# Design review: a minibinder against a DUF7674 domain protein

Target, a DUF7674 domain-containing protein from Microbacteriaceae: MRAWGGRTITKANFVLQLTQAVPEVESTVSEHLADYDELLVHLLMADLLRYATAAFADGRRDVTDRLLRFVDDSPAQGDSHIENAVSVSFVENFGAGKGETPAFLATWPDGLRADLKSQQDWRAT

Starting binder, 90 residues: MKKELSKEEREEFLKVFEEYLDLIREYERAHKDVKDEVVEEDLEEAERMLEKAKKKLNNKEIDPDKAKQVIRVFRRIQRYAERELEEALQ

In silico complex, binder last:
């Protein structure tokens, strides 16, 4: 596993790191915090999947790519709770939403696609 | 395309969320001696998620896609927790 120098993603800094990398999701984050009064990382991850799916369908490839890259970086530089939430609540939720197509999946970074493949193999057993 | 929950759908989601909250409490009681920080944190977050989603259902502040997403997120957390806790007991 490669470590990113000088960057650690935690629950405490997740929102700041996310909105710095992808300012476009600020309203999604604000809605989440207004609705739940805290960061529920698993639920926000599922909302980010919905956002990325919609952004891809709308042709906003730059936004989509930056969000996917941020989420893919989070396990490598995050604490175990963040890593768990990416796998369990972003990756594993793929396939339930409208617009989650093979073309969209083809844009996913290798780490996220490998995780999804592993989970799909598990569900088949 | 955004839909509102029917009365019947809302009642069904409320029942499911209550069942999931009961399941979390049952897991906590049954596995109180198992120490897994990630599982414990996931289950605590899931409990807060479900309680807050129930409140949103009662206030008619959640649409069907959001309610289904809460269910899917919980089921993924539950599956992860079941696997980890079962392995710890073996």
């Amino acid at each position: 596993m490669r470590a990113w120098g000088g960057r650690t993603i935690t629950k405490a800094n997740f929102v700041l790191q996310l909105t710095q990398a992808v300012p476009e999701v600020e309203s999604t984050v604000s809605e989440h915090l207004a609705d739940y009064d805290e960061l529920l990382v698993h639920l926000l991850m599922a909302d980010l999947l919905r956002y990325a799916t919609a952004a891809f369908a709308d042709g906003r490839r730059d936004v989509t790519d930056r969000l996917l890259r941020f989420v893919d970086d989070s396990p490598a530089q995050g604490d175990s709770h963040i890593e768990n939430a990416v796998s369990v609540s972003f990756v594993e939720n793929f396939g339930a939403g409208k617009g989650e197509t093979p073309a969209f999946l083809a844009t996913w970074p290798d780490g996220l696609r490998a995780d999804l493949k592993s989970q799909q193999d598990w569900r088949a057993t | 395309m955004k839909k509102e929950l029917s009365k019947e759908e809302r009642e069904e989601f409320l029942k499911v969320f209550e069942e999931y909250l009961d399941l979390i409490r049952e897991y906590e009681r049954a596995h109180k001696d198992v120490k897994d920080e990630v599982v414990e944190e996931d289950l605590e977050e899931a409990e807060r998620m479900l309680e807050k989603a129930k409140k949103k259902l009662n206030n008619k502040e959640i649409d069907p896609d959001k309610a289904k997403q809460v269910i899917r997120v919980f089921r993924r957390i539950q599956r992860y927790a079941e696997r980890e806790l079962e392995e710890a007991l073996q």

Binder helix 2 lay along target D35 to L43 and reached H81 and N84. Helix 3 crossed target H42 and A46 toward V88, E92 and W122. All structures and binding outcomes here were computed, with no measurements behind them. Each trial changed the parent, meaning the best design so far, and only improvements were carried forward.

## 1. V38→L/K60→G/Q69→L

Binder V38 rested on target N84 and Q69 on target A46, while K60 had no steady contact. Predicted binding worsened sharply. L38 shifted to target S80, and L69 packed against target L43, A46 and R50. That extra packing may have been offset by a flexible loop glycine or by leucine's poor match to a partly charged patch.

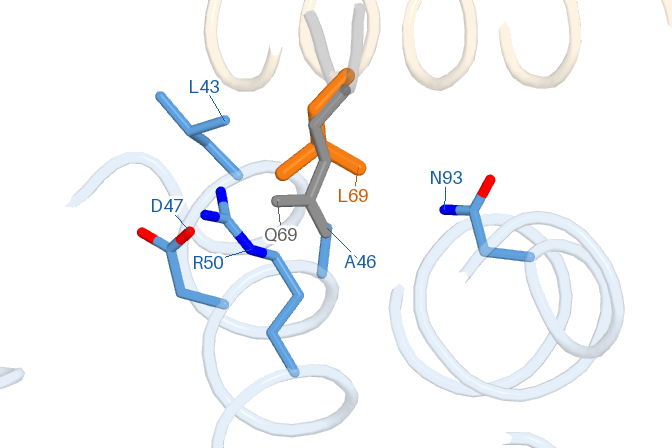
Q69→L near target L43, A46, D47 and R50, with the old side chain gray, the new one orange and target residues blue. In every panel, a dashed line is a polar contact in that particular model; the text goes by what most predictions agree on, which may be fewer bonds.

## 2. D36→I/Y80→N

Binder D36 was a loop residue without steady target contact, and Y80 lay against target N84 and V88. As far as predicted binding went, the pair was detrimental. N80 hydrogen-bonded to N84 and still touched V88, but binder R76 lost its salt bridge to target E92. I36 made no contact, though it may have suited the loop poorly.

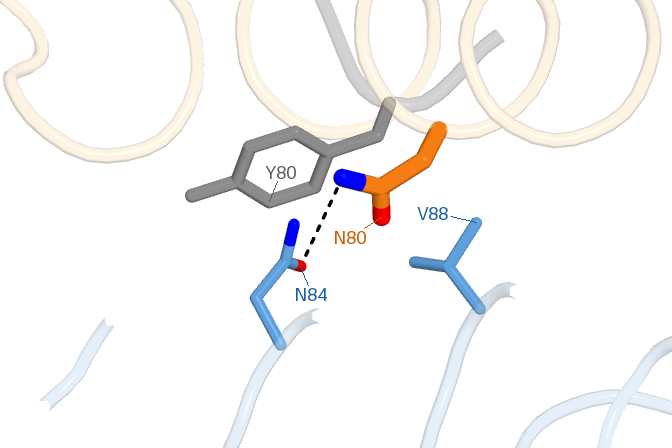
Y80→N beside target N84 and V88.

## 3. D42→T/E45→K/A53→F

Binder D42 hydrogen-bonded to target H42, and A53 had no steady partner. Binder E45 packed against target L40 and hydrogen-bonded to H81 and the backbone of V41 and H42. Per the model, affinity probably fell steeply, and no reliable docking emerged. A carboxylate can accept hydrogen bonds from backbone amides and lysine cannot, making E45→K a plausible culprit.

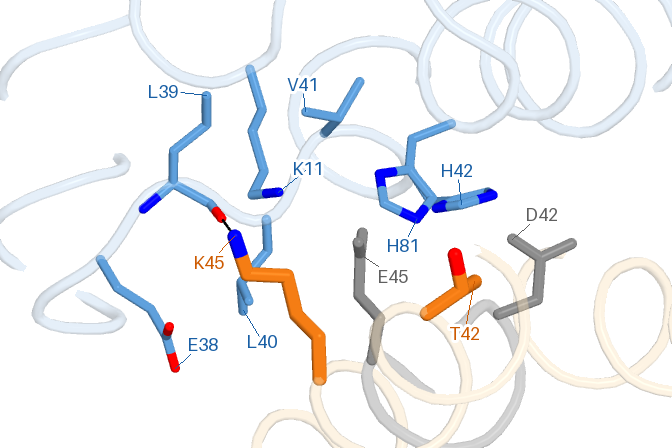
E45→K and D42→T near target K11, L40, V41, H42 and H81.

## 4. E41→Y/E45→I/M49→F

Binder E41 hydrogen-bonded to target H81, E45 held the target backbone, and M49 touched target L43. Against the parent, this variant was predicted to be far weaker. Its position on the target was uncertain. Larger or greasier side chains probably could not replace the glutamates' polar bonds.

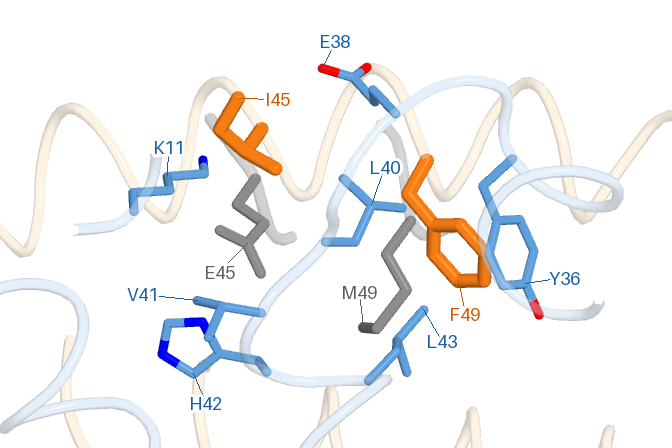
E45→I and M49→F near target L40, V41, H42 and L43.

## 5. E41→D/K66→Y/R79→S

Binder E41 engaged target H81, K66 grazed target E31, and R79 formed a salt bridge with target E92. For this set, computed binding was much lower. D41 kept its hold on H81 and Y66 hydrogen-bonded to target Y36, but S79 reached nothing. Binder E45 also lost its bond to H81, and K56 its packing against target D35. Together these losses may have outweighed the new bond.

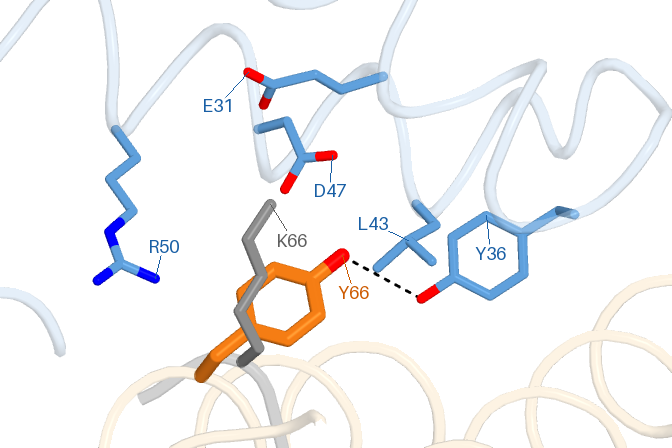
K66→Y near target E31, Y36 and L43.

## 6. E41→Q/E45→W/Y80→F

Both binder glutamates bonded to target H81, and Y80 covered target N84 and V88. Modelled binding worsened greatly, leaving no trustworthy arrangement of the complex. Glutamine and phenylalanine were conservative swaps, so suspicion fell on W45, which was bulky and lacked an acceptor for the target backbone.

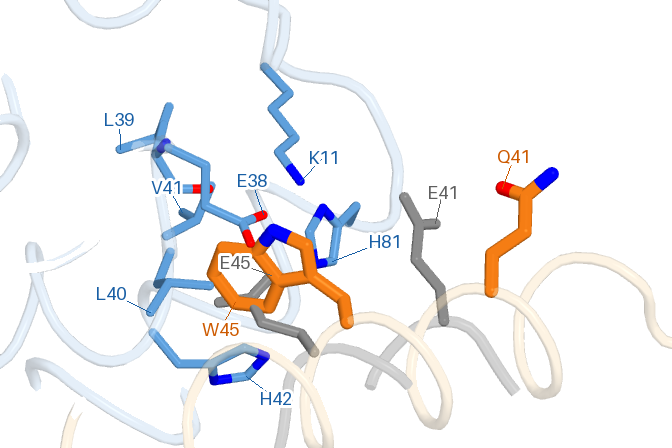
E45→W and E41→Q near target V41, H42 and H81, with the variant laid onto the earlier design's pose.

## 7. E41→D/V70→T/R72→Y

Binder E41 contacted target H81, V70 brushed target L43, and R72 leaned on target A96. The combination was predicted to be severely detrimental, and the model could not place it confidently. D41 had reached H81 in trial 5, so the helix 3 changes may have contributed, but no contacts were available to explain the loss.

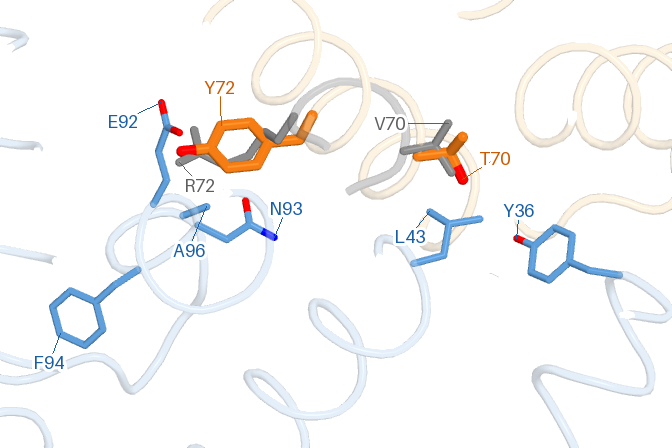
R72→Y and V70→T near target L43, E92, N93 and A96.

## 8. H31→A/K56→R

Binder H31 had no steady contact. K56 packed against target D35 and Y36 and formed a salt bridge with D35. Per the model, the pair probably boosted affinity, and it became the parent. R56 kept those contacts and added a hydrogen bond to Y36, as arginine's broad, donor-rich tip allows. Binder D42 also gained a bond to target H81, M49 reached target L40, and Q69 bonded to the target's A46 backbone. A31 stayed off the interface but may have helped by stabilizing helix 1.

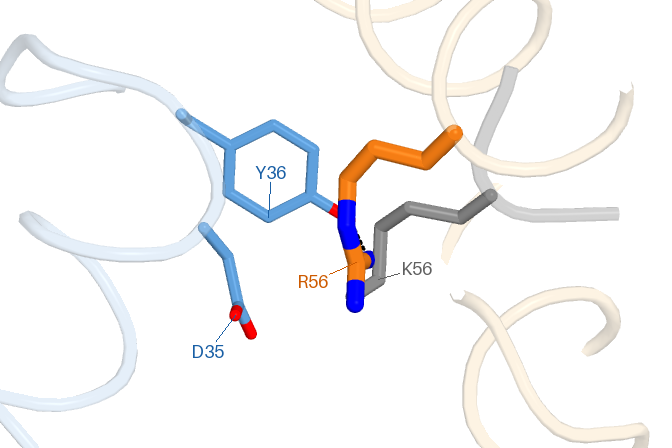
K56→R beside target D35 and Y36.

## 9. M49→L/V73→M/R76→F

Binder M49 lay on target L40 and L43, V73 on target H42 and L43, and R76 on target V88 and E92. Relative to the parent, predicted binding was far weaker, with no dependable binding mode. All the replacements were hydrophobic, so a mismatch in shape was one possible cause.

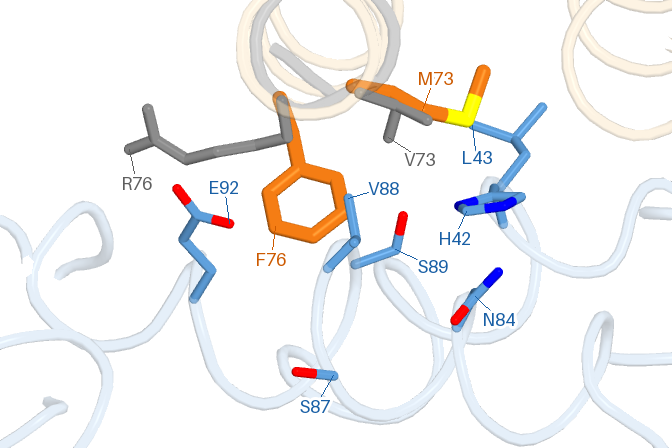
R76→F and V73→M near target H42, L43, V88 and E92, with the variant laid onto the earlier design's pose.

## 10. E41→H/E45→N/R76→W

Binder E41 met target H81, and R76 lay across target V88 and E92. Binder E45, besides its hydrogen bonds, now formed a salt bridge with target K11. For this trio, expected binding was much lower, and its placement was unresolved. Asparagine probably lacked glutamate's reach and charge, though H41 or the bulky W76 could also have been responsible.

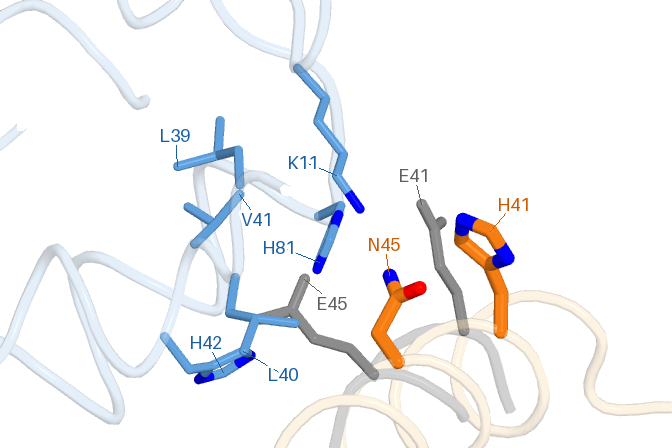
E45→N and E41→H near target K11, V41, H42 and H81, with the variant laid onto the earlier design's pose.

## 11. D33→E/R76→L/Y80→N

Binder D33 had no steady partner, R76 packed against target V88 and E92, and Y80 touched target V88 and hydrogen-bonded to N84. Predicted binding improved, and all three changes were carried forward. L76 settled against target E92 and N93, N80 kept V88, and binder V38 gained packing on N84, while E33 made no contact. Y80→N had been part of a loss in trial 2, so its effect probably depended on context. Smaller side chains at both 76 and 80 may have seated helix 3 better.

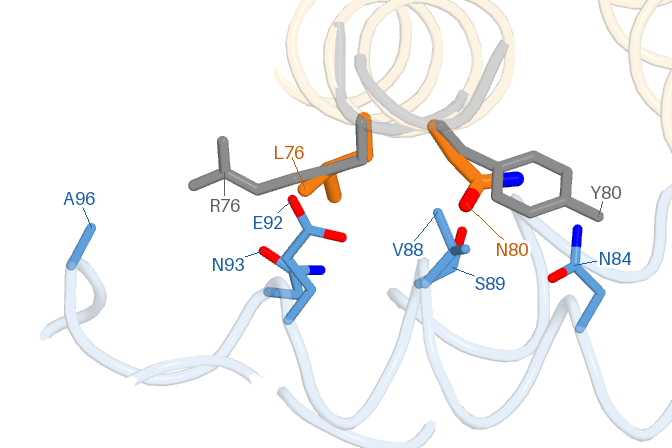
R76→L and Y80→N near target N84, V88, E92 and N93.

## 12. E9→Q/E84→M

Neither binder glutamate touched the target steadily. For predicted binding, the pair was neutral, and the parent stayed. The new residues also made no contact. Binder N80 gained a hydrogen bond to target N84, while V38 lost its packing on target S80.

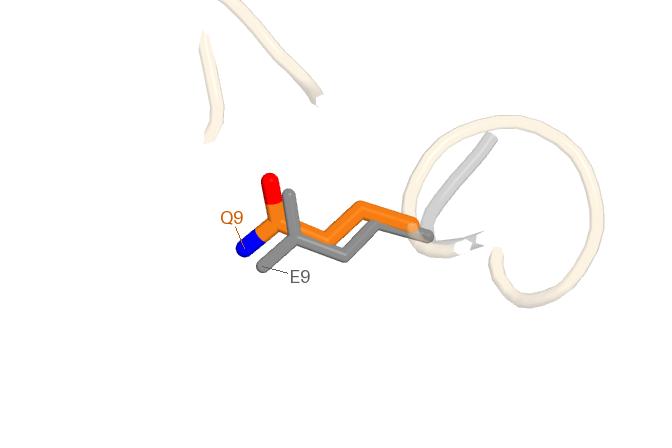
E9→Q, with no target residue close enough to be drawn.

## 13. E28→L/P64→L/E86→K

None of these binder residues had a steady target contact. Per the model, the changes probably raised affinity, and they entered the parent. The replacements also stayed clear of the target, and binder V38 lost contact with target S80, so contacts did not explain the gain. Removing a helical proline or shedding negative charge might have helped indirectly.

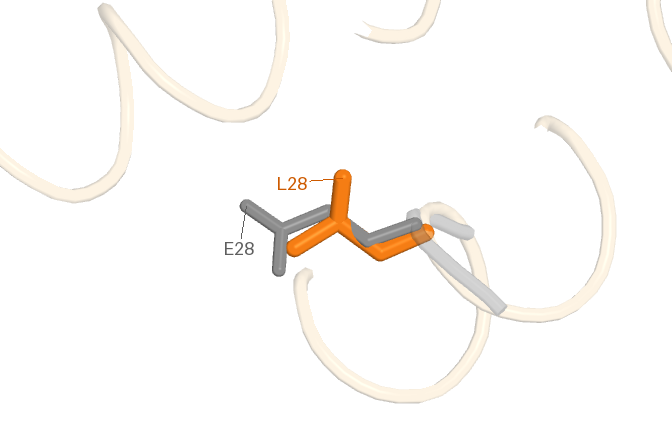
E28→L, with no target residue close enough to be drawn.

## 14. E45→Y/R48→A/R72→L

Binder E45 bonded to the target's backbone and H81. R48 formed a salt bridge with target E38 while sitting near the like-charged K11, and R72 hydrogen-bonded to target N93. Compared with the parent, computed binding was far weaker. Y45 packed broadly and kept the backbone bond to target V41, but not the bonds to H42 and H81. A48 touched nothing, L72 merely rested on N93, and binder D42 lost hold of target H42. Added packing apparently could not repay the lost polar contacts.

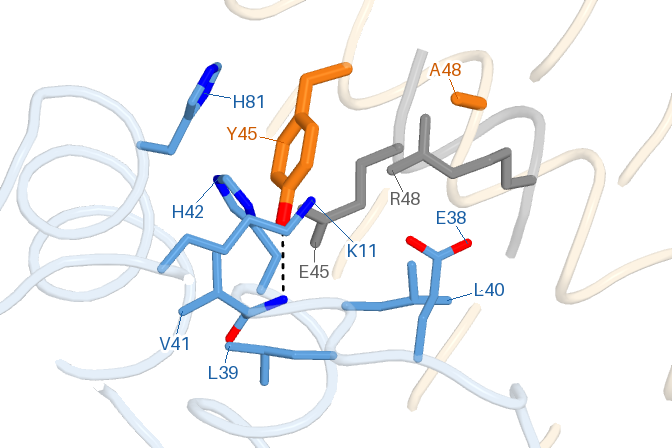
E45→Y and R48→A near target K11, E38, V41, H42 and H81.

## 15. Q69→N/I77→V

Binder Q69 hydrogen-bonded to target D47, and I77 packed against target H42. For this pair, predicted binding was steady, so it was not kept. N69 bonded to target D47 and R50, and V77 still touched H42. Shortening was probably tolerated because each side chain kept its chemistry.

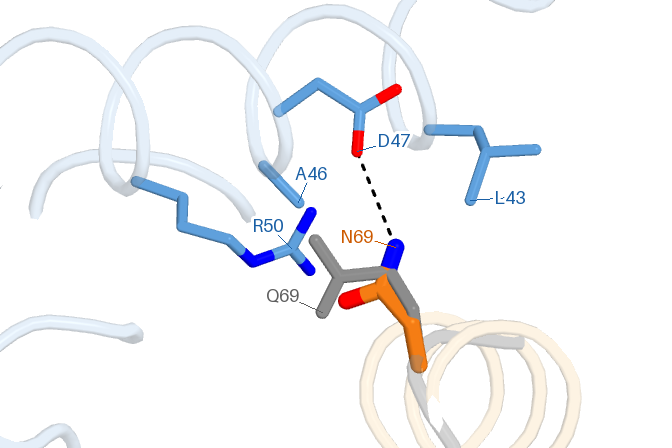
Q69→N near target L43, A46, D47 and R50.

## 16. L76→N/R83→L

Binder L76 rested on target E92 and N93, while R83 formed a salt bridge with E92 and packed against target W122. Predicted binding worsened markedly. N76 hydrogen-bonded to N93 and the target's V88 backbone, but binder R72 lost its bonds to N93. L83 kept W122 without the salt bridge. The new bonds probably did not compensate for those lost.

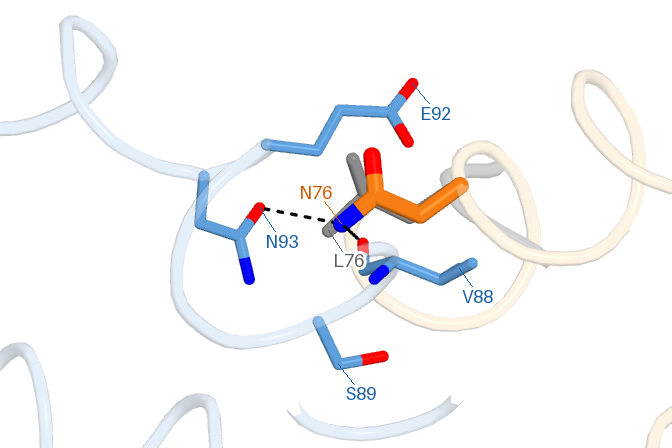
L76→N near target V88, S89, E92 and N93.

## The resulting design

The best design came from trial 13 and carried E28→L/H31→A/D33→E/K56→R/P64→L/R76→L/Y80→N/E86→K. It was predicted to bind far better than the start, with a confidently modelled interface.

Final sequence: MKKELSKEEREEFLKVFEEYLDLIREYLRAAKEVKDEVVEEDLEEAERMLEKAKKRLNNKEIDLDKAKQVIRVFRLIQRNAERELKEALQ

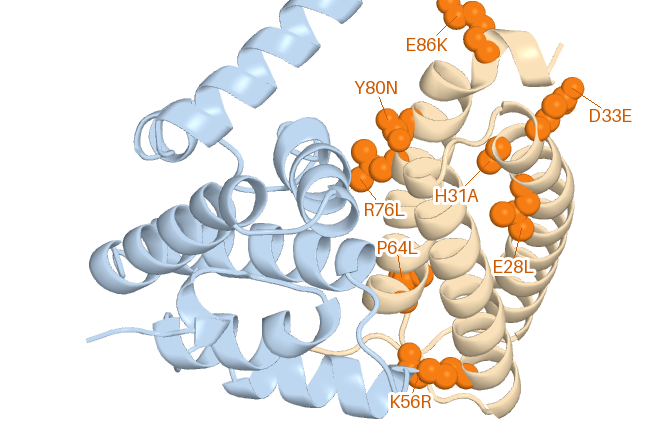
The whole final complex, with the target pale blue, the binder pale orange and side chains that differ from the start as orange spheres.

## What this target wants

No change was tested alone, so these preferences are inferred. The predictions favored acidic binder residues at 41, 42 and 45, facing target H42, H81 and the V41–H42 backbone. Every variant that replaced E45 fared far worse. They also favored basic binder residues opposite the target's acids: R48 and K52 at E38, R56 at D35, K66 at E31 and D35, and R79 and R83 at E92.

Between these charges, the favored packing was modest in size, with binder M49, V73 and isoleucine or valine at 77 covering target L40, H42 and L43. Binder L76 with N80 suited the stretch from target V88 to N93, while an amide at 69 and arginine at 72 supplied hydrogen bonds to target D47 and N93. The predictions argued against aromatics at binder positions 45 and 76, and against giving up salt bridges to target E38 or E92 for nonpolar or shorter side chains.